# Mutating a nanobody against the microsporidian protein ECU08_1425

Target, ECU08_1425 from Microsporidia (possibly a single domain of it): MLRLLDIPVEGRTVYSFGKVRDKLENGKYEVSFREKTIIITTDRRLSIGSWIRMYGTFKSGVLRTIFVGELDGVDINLLEKAVRYVACRRKI

Starting nanobody (numbered sequentially, without an antibody scheme): EVQLVESGGGLVRAGGSLRLSCAASLRPFGGRIYRMGWFRQDPGKEREFVAAIGLRSDSTSYPDSVKGRFTISKDNARNAVYLQMNNLKPEDTAVYYCAVRVSSPSNYWVTVYWGQGTQVTVSS

All structures and binding changes described here are computer predictions, not laboratory measurements.

## Arg32Tyr/Tyr108Gln

The first candidate mutates binder Arg32 in CDR1, which lies near the like-charged target Lys28, and Tyr108 in CDR3. The tyrosine rests against target Pro8, Glu10, Phe58, Lys59, Gly61 and Val62, hydrogen-bonding to Glu10 and the Ser60 backbone.

Due to Arg32Tyr/Tyr108Gln, the predicted interaction is undermined, and the starting design remains the current lead. The candidate has no reliable placement on the target. Losing the broad aromatic ring may outweigh any relief from charge repulsion, though the two effects cannot be separated.

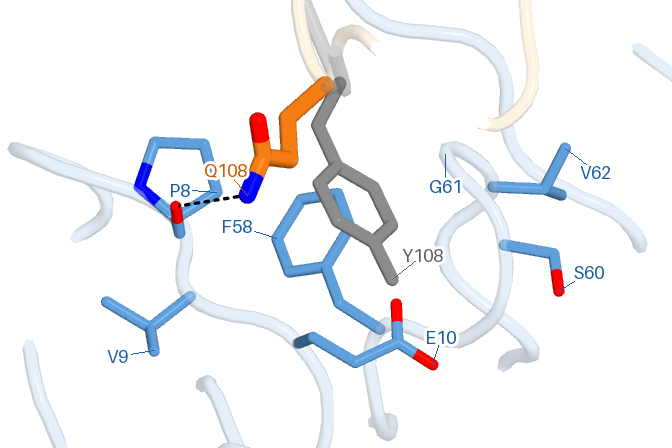
Tyr108Gln near target Pro8, Glu10 and Phe58, with the old side chain gray, the new one orange and target residues blue. Each close-up shows one of several predicted models, with close polar atoms joined by dashes; a bond that most other predictions lack is treated as absent in the text.

## Tyr108Glu/Trp109Thr

This pair replaces binder Tyr108 and its CDR3 neighbor Trp109, which lies against target Leu5, Asp6, Pro8, Lys36 and Ile38.

If you make Tyr108Glu/Trp109Thr, predicted binding goes down. No dependable arrangement emerges, plausibly because both rings are gone and the new glutamate would face a like charge on target Glu10.

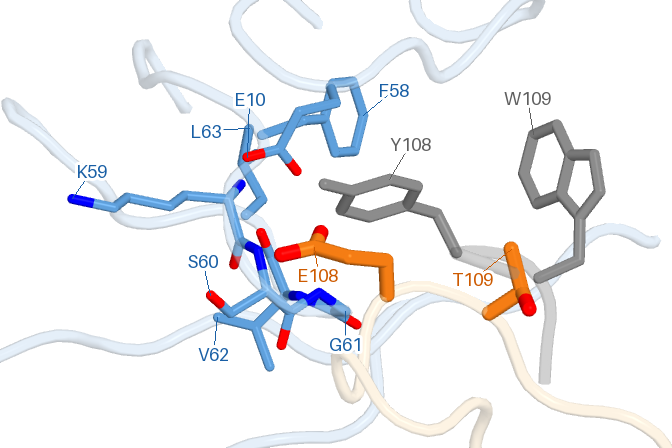
Tyr108Glu/Trp109Thr overlaid on the earlier pose, near target Glu10, Phe58 and Val62.

## Ser57Asp/Val102Asn/Trp109Tyr

Binder Ser57 in CDR2 only grazes target Glu25, and Val102 in CDR3 has no lasting contact. Trp109 covers the patch around target Pro8 and Lys36.

The predicted verdict on this variant is detrimental. Its position on the target is uncertain. Aspartate could repel Glu25, or tyrosine could fit the tryptophan's site poorly, but no single mutation can be blamed.

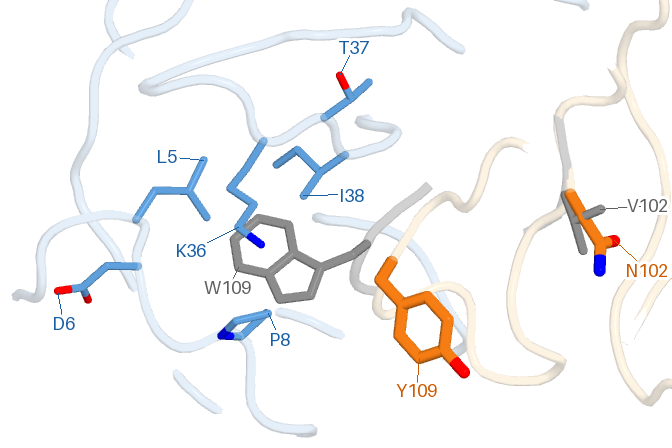
Trp109Tyr and Val102Asn overlaid on the earlier pose, with target Asp6, Pro8, Lys36 and Ile38.

## Trp109Met

Here binder Trp109, with its contacts to target Leu5, Asp6, Pro8, Lys36 and Ile38, is the only residue mutated.

Due to Trp109Met, the modelled interaction is weakened, and no trustworthy complex results. Methionine is hydrophobic but slimmer and more flexible than tryptophan, so in this background it may hold the patch less firmly.

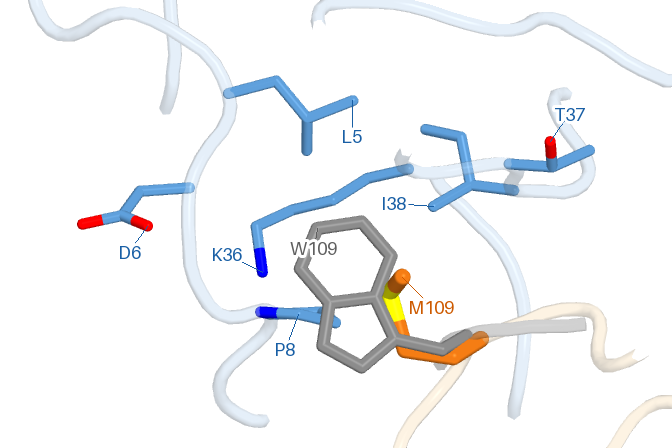
Trp109Met beside target Leu5, Asp6, Pro8, Lys36 and Ile38.

## Tyr34Ile/Arg35Pro/Arg101Gln

In CDR1, binder Tyr34 touches target Leu24, Glu30 and Ile39 and hydrogen-bonds to Glu30, while Arg35 forms a salt bridge with Asp22. Arg101 in CDR3 pairs with both Asp22 and Glu30.

If you make these mutations, expected binding drops, and the starting design still leads. The new contacts cannot be read with confidence. The candidate strips the partners from an acidic patch, and proline may also distort the backbone.

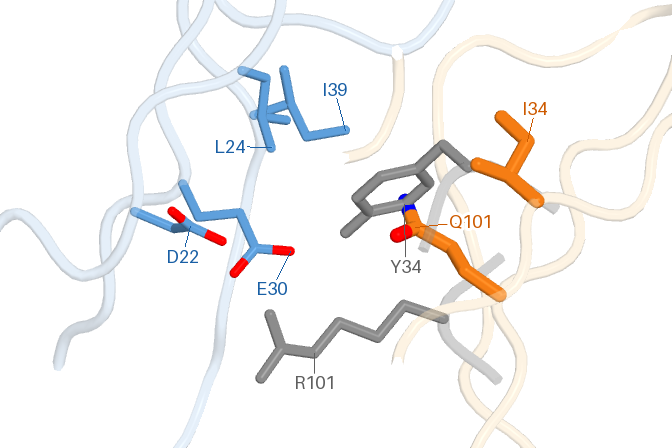
Tyr34Ile and Arg101Gln overlaid on the earlier pose, with target Asp22, Leu24, Glu30 and Ile39.

## Asn107Ser/Trp109Met/Val112Tyr

All of these mutations fall in CDR3. Binder Asn107 and Val112 have no persistent target contact, while Trp109 lies on the patch around target Pro8.

The predicted verdict is beneficial, and this candidate becomes the current lead. Binder Tyr112 reaches target Arg21, Glu30 and Thr37, with a hydrogen bond to Glu30. Met109 rests on Ile7, Pro8 and Lys36, and Ser107 makes no regular contact. In the binder's framework, Glu46 gains a salt bridge to target Lys19 and Phe49 meets Asp22 and Ile48, while Tyr34 in CDR1 loses its packing.

Since Trp109Met alone is unfavorable, its companions apparently compensate for it or change its setting. Tyr112, with a long reach and a hydroxyl suited to glutamate, is a plausible contributor, but it is not tested alone.

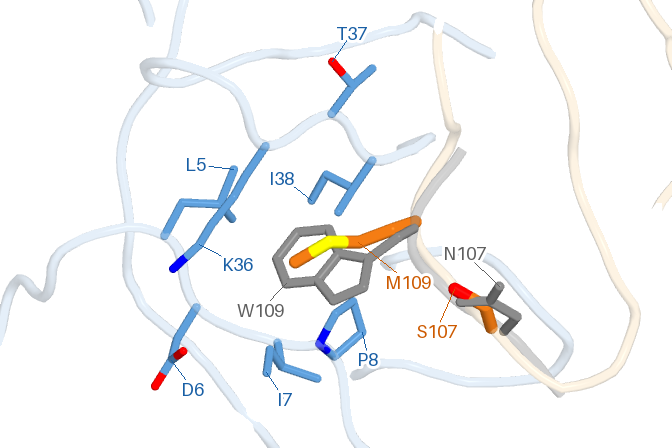
Trp109Met and Asn107Ser, with target Ile7, Pro8, Lys36 and Ile38.

## Ser57Arg

In the current lead, binder Ser57 just brushes Glu25, on a target loop.

Due to Ser57Arg, the predicted interaction is undermined, so the mutation is dropped. Arginine does lie against Glu25, and binder Ser59 gains a hydrogen bond to it, but Tyr112 loses its packing on target Glu30. No salt bridge appears, suggesting that a nearby opposite charge need not repay the cost of accommodating a long side chain.

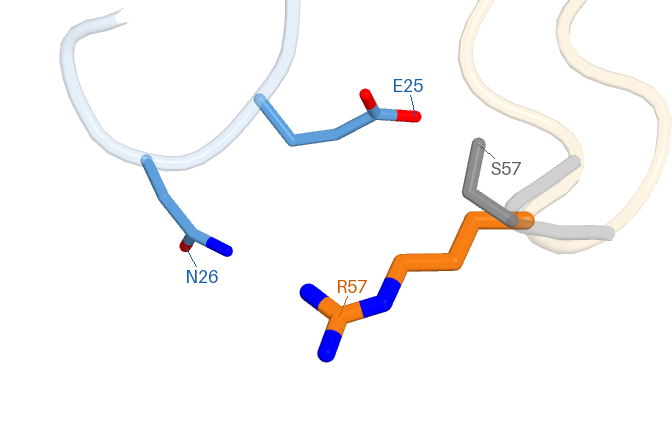
Ser57Arg beside target Glu25 and Asn26.

## Arg35Lys/Ser61Asp/Tyr108Trp

Binder Arg35 now pairs with target Asp22, hydrogen-bonds to the Lys23 backbone and leans on Leu24. Ser61 in CDR2 also hydrogen-bonds to Asp22. Tyr108 touches Pro8, Glu10, Phe58 and Gly61, with a hydrogen bond to Glu10.

If you make this combination, predicted binding falls steeply, leaving no well-defined complex. Each mutation carries a risk: lysine has fewer ways to hydrogen-bond, aspartate puts negative charge beside Asp22, and tryptophan is bulkier and lacks the hydroxyl.

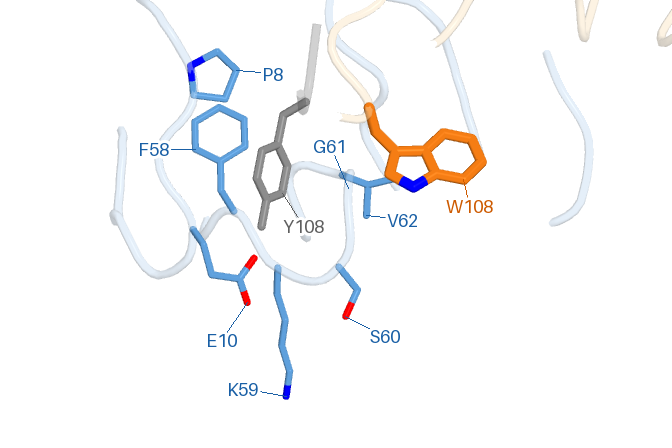
Tyr108Trp overlaid on the earlier pose, among target Pro8, Glu10, Phe58 and Gly61.

## Met36Ile/Ser103Leu

Neither binder Met36 in CDR1 nor Ser103 in CDR3 touches the target consistently.

The predicted verdict is inconsequential, and the current lead is kept. Ile36 stays out of contact and Leu103 only skims target Ile39. Binder Ser59 gains a hydrogen bond to Glu25, while Glu46 loses its bridge to Lys19 and Tyr112 its packing on Glu30. These gains and losses may roughly cancel.

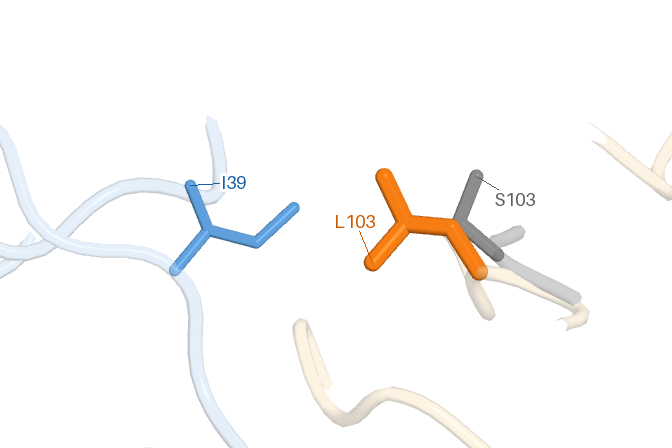
Ser103Leu beside target Ile39.

## Arg35Gln

This mutation isolates binder Arg35, which engages target Asp22, Leu24 and the Lys23 backbone.

Due to Arg35Gln, the computed interaction is severely undermined, and the binder cannot be placed reliably. Glutamine can hydrogen-bond but is shorter and neutral, which suggests that the site needs arginine's reach, charge or both.

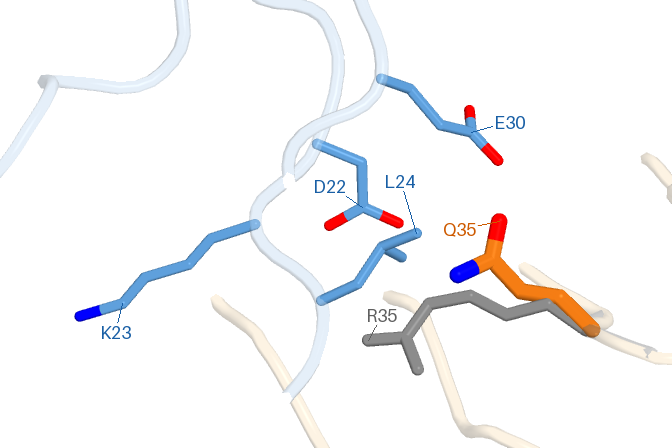
Arg35Gln overlaid on the earlier pose, with target Asp22, Lys23, Leu24 and Glu30.

## Tyr108Arg/Met109Ser

Binder Tyr108 sits by target Pro8, Glu10, Phe58 and Gly61, and Met109 by Ile7, Pro8 and Lys36.

If you make Tyr108Arg/Met109Ser, expected binding goes down sharply. No credible binding mode emerges. Arginine could in principle pair with Glu10, but both mutations probably sacrifice nonpolar coverage around Pro8.

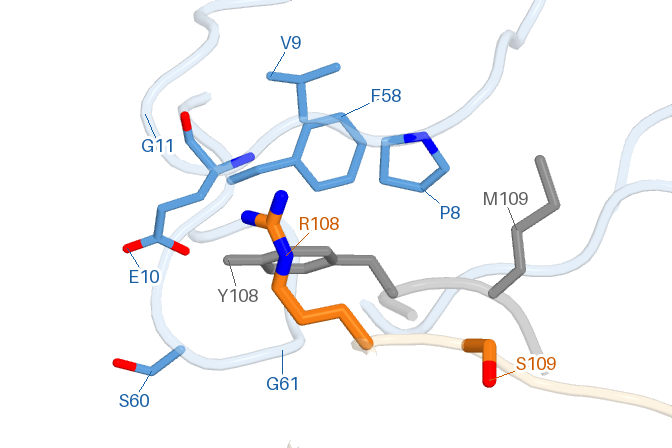
Tyr108Arg/Met109Ser overlaid on the earlier pose, near target Pro8, Glu10 and Phe58.

## Arg35Leu/Tyr112Glu

Binder Arg35 supplies a salt bridge to target Asp22. Tyr112 lies against Arg21, Glu30 and Thr37 and hydrogen-bonds to Glu30.

The predicted verdict is strongly detrimental, with the geometry left unresolved. Leucine cannot pair with Asp22, and glutamate would confront Glu30 with a like charge, so both mutations plausibly work against the acidic patch.

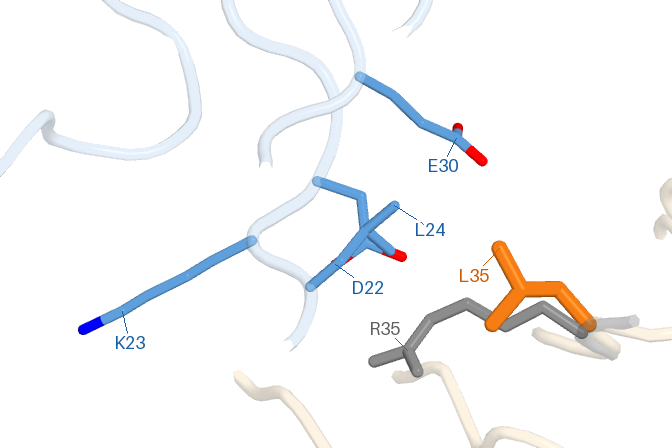
Arg35Leu overlaid on the earlier pose, with target Asp22, Lys23, Leu24 and Glu30.

## Ala52His

Binder Ala52 in CDR2 makes only glancing contact with target Asp22.

Due to Ala52His, the modelled interaction is greatly weakened, and no stable placement is found. Binder Arg35 and Ser61 already converge on Asp22, so a histidine ring may crowd them. A residue with little contact can still matter by being small.

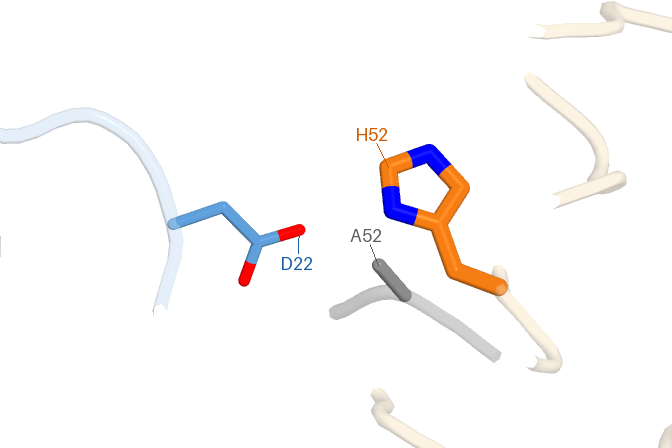
Ala52His beside target Asp22.

## Tyr34His

In the current lead, binder Tyr34 retains just its hydrogen bond to target Glu30.

If you make Tyr34His, predicted binding drops markedly and the arrangement becomes uncertain. The shorter histidine may miss Glu30 or support the binder's loops less well. One lost hydrogen bond does not clearly explain so large an effect.

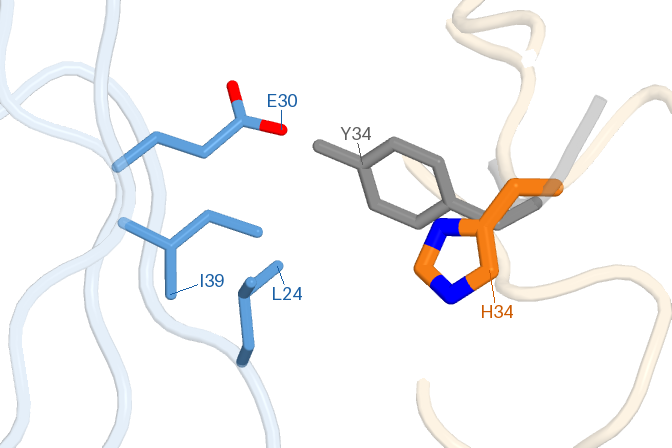
Tyr34His overlaid on the earlier pose, with target Leu24, Glu30 and Ile39.

## Val102Asn/Ser103Leu

Binder Val102 and Ser103 are CDR3 neighbors without sustained target contacts.

The predicted verdict is beneficial, making this candidate the current lead. Leu103 settles against Ile39 on a target strand, a natural hydrophobic match, while Asn102 stays off the target. Binder Tyr34 regains Leu24 and Arg35 packs against Asp22. In exchange, Glu46 loses its bridge to Lys19, Arg101 its packing on Asp22, and Tyr112 its packing on Thr37.

Ser103Leu brought no gain alongside Met36Ile, so context seems to matter. Asn102 may help position the leucine, or Ile36 may have masked its benefit.

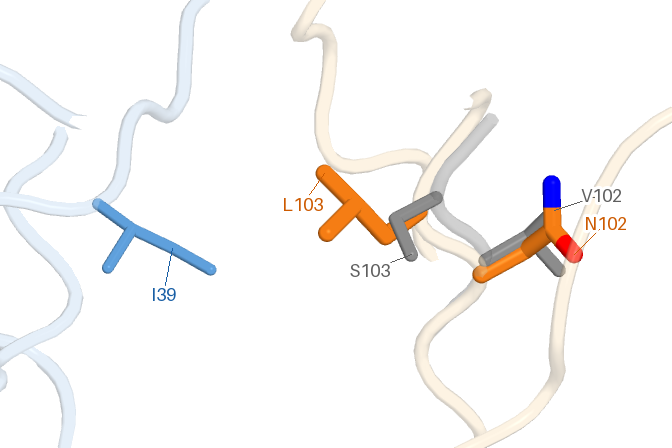
Ser103Leu and Val102Asn, with target Ile39.

## Ile33Glu

Binder Ile33 in CDR1 has no consistent contact with the target.

Due to Ile33Glu, the predicted interaction is reinforced, and the candidate takes over as the current lead. Glu33 makes no steady contact either. Elsewhere, binder Glu46 forms a salt bridge with target Arg34, Phe49 meets Arg21, and Ser61 hydrogen-bonds to the Lys23 backbone as Arg35 lets go of it. Binder Tyr34 loses both Leu24 and its bond to Glu30. The effect appears indirect, perhaps through loop shape or overall charge, and the contacts do not settle which.

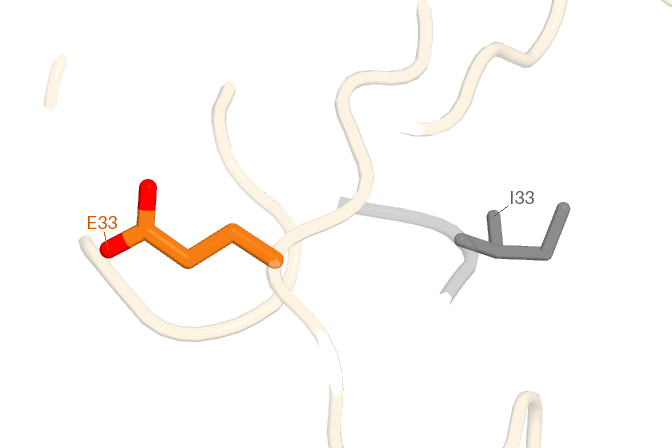
Ile33Glu with the old binder overlaid on the new pose, and no target residue near enough to draw.

## Arg35Lys/Ser59Arg

Binder Arg35 lies against target Asp22 and Leu24, keeping its salt bridge to Asp22. Ser59 in CDR2 touches and hydrogen-bonds to Glu25.

If you make Arg35Lys/Ser59Arg, expected binding plunges, and no convincing complex remains. Lysine may not reproduce arginine's geometry despite sharing its charge, or Arg59 may be too large for the serine's place.

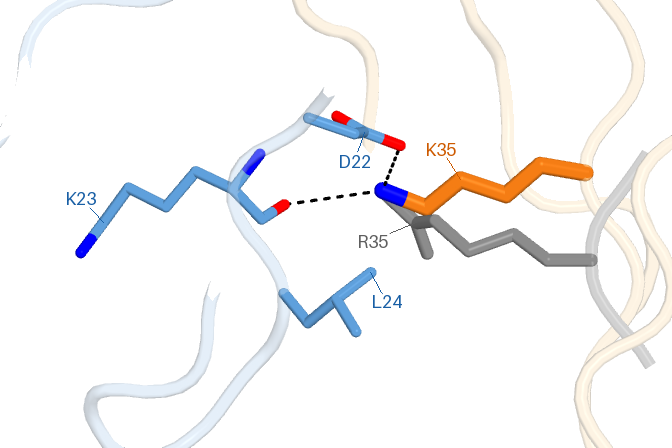
Arg35Lys beside target Asp22, Lys23 and Leu24.

## Tyr108Asn/Tyr112Gln

Binder Tyr108 spans target Pro8, Glu10 and Phe58 through Val62, hydrogen-bonding to Glu10 and the Ser60 backbone. Tyr112 bonds to Glu30 and rests on Thr37.

The predicted verdict is heavily detrimental, with no dependable view of the new contacts. Amides can hydrogen-bond, but they probably lack the reach and flat packing surface these tyrosines provide.

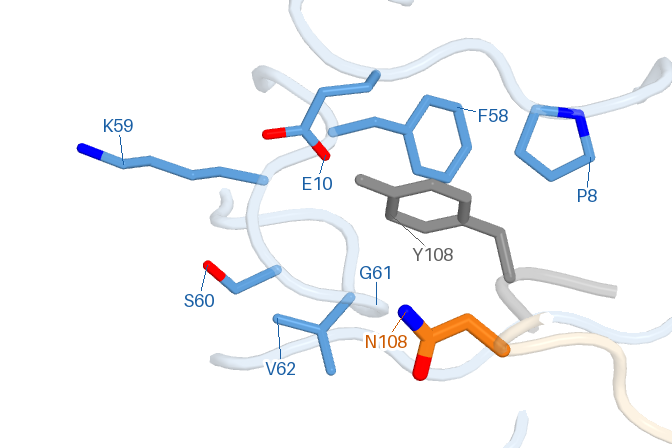
Tyr108Asn overlaid on the earlier pose, among target Pro8, Glu10, Phe58 and Ser60.

## Arg101Thr

Binder Arg101 forms salt bridges with both Asp22 and Glu30 on the target's strands.

Due to Arg101Thr, the computed interaction is badly undermined, and the current lead stands. The binder's position can no longer be pinned down, probably because a short, neutral threonine cannot link the acidic side chains.

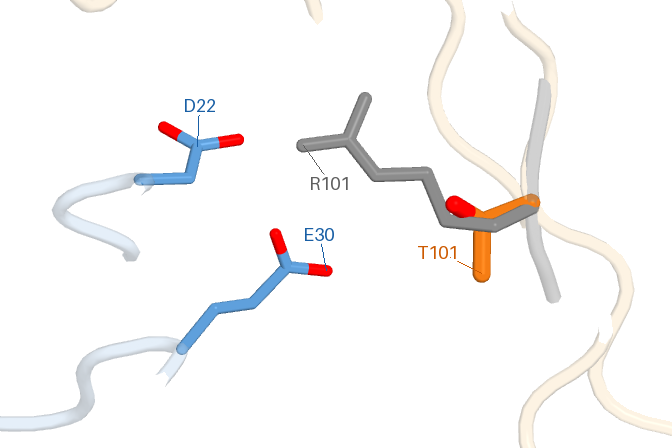
Arg101Thr overlaid on the earlier pose, with target Asp22 and Glu30.

## The resulting nanobody

The best design carries Ile33Glu/Val102Asn/Ser103Leu/Asn107Ser/Trp109Met/Val112Tyr. Its predicted binding is far better than that of the starting design, although the modelled interface is only moderately certain.

Final sequence: EVQLVESGGGLVRAGGSLRLSCAASLRPFGGREYRMGWFRQDPGKEREFVAAIGLRSDSTSYPDSVKGRFTISKDNARNAVYLQMNNLKPEDTAVYYCAVRNLSPSSYMVTYYWGQGTQVTVSS

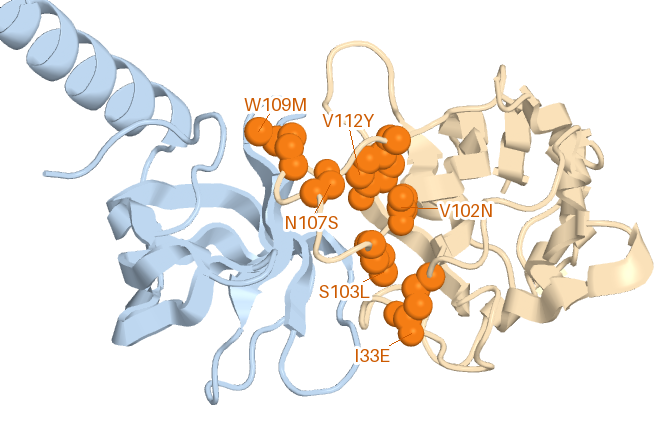
The whole final complex, with the target pale blue, the binder pale orange and the mutated side chains as orange spheres.

## What this target wants from a binder

The predictions favor arginines at binder positions 35 and 101, facing the acidic patch of target Asp22 and Glu30. A single neutral replacement at either position is very costly, and both combinations containing Lys35 fare poorly. Around them, the models favor a small Ala52, serines at 59 and 61 that hydrogen-bond to Glu25 and Asp22, and Tyr112 bonding to Glu30. Binder Tyr34 is preferred over histidine, although it ends without a steady contact.

Tyrosine is also favored at binder position 108, where it covers target Pro8 and the Phe58 to Val62 stretch and bonds to Glu10. Every candidate replacing it does worse, though always with other mutations present. Nonpolar side chains complete this part of the modelled interface: binder Leu103 on target Leu24 and Ile39, Val110 along Thr37 to Ile39 with a backbone hydrogen bond, and Met109 near Pro8, which is favorable only in combination. The framework adds Phe39 and Phe49 against target Arg21, Phe49 and Pro63 against Ile48, and Glu46 paired with Arg34. Away from direct contact, Glu33 is favored.

The predictions argue against stripping the key arginines or tyrosines and against adding bulk at positions 52 or 57. More tentatively, they also disfavor new negative charges beside target Glu10, Asp22, Glu25 or Glu30.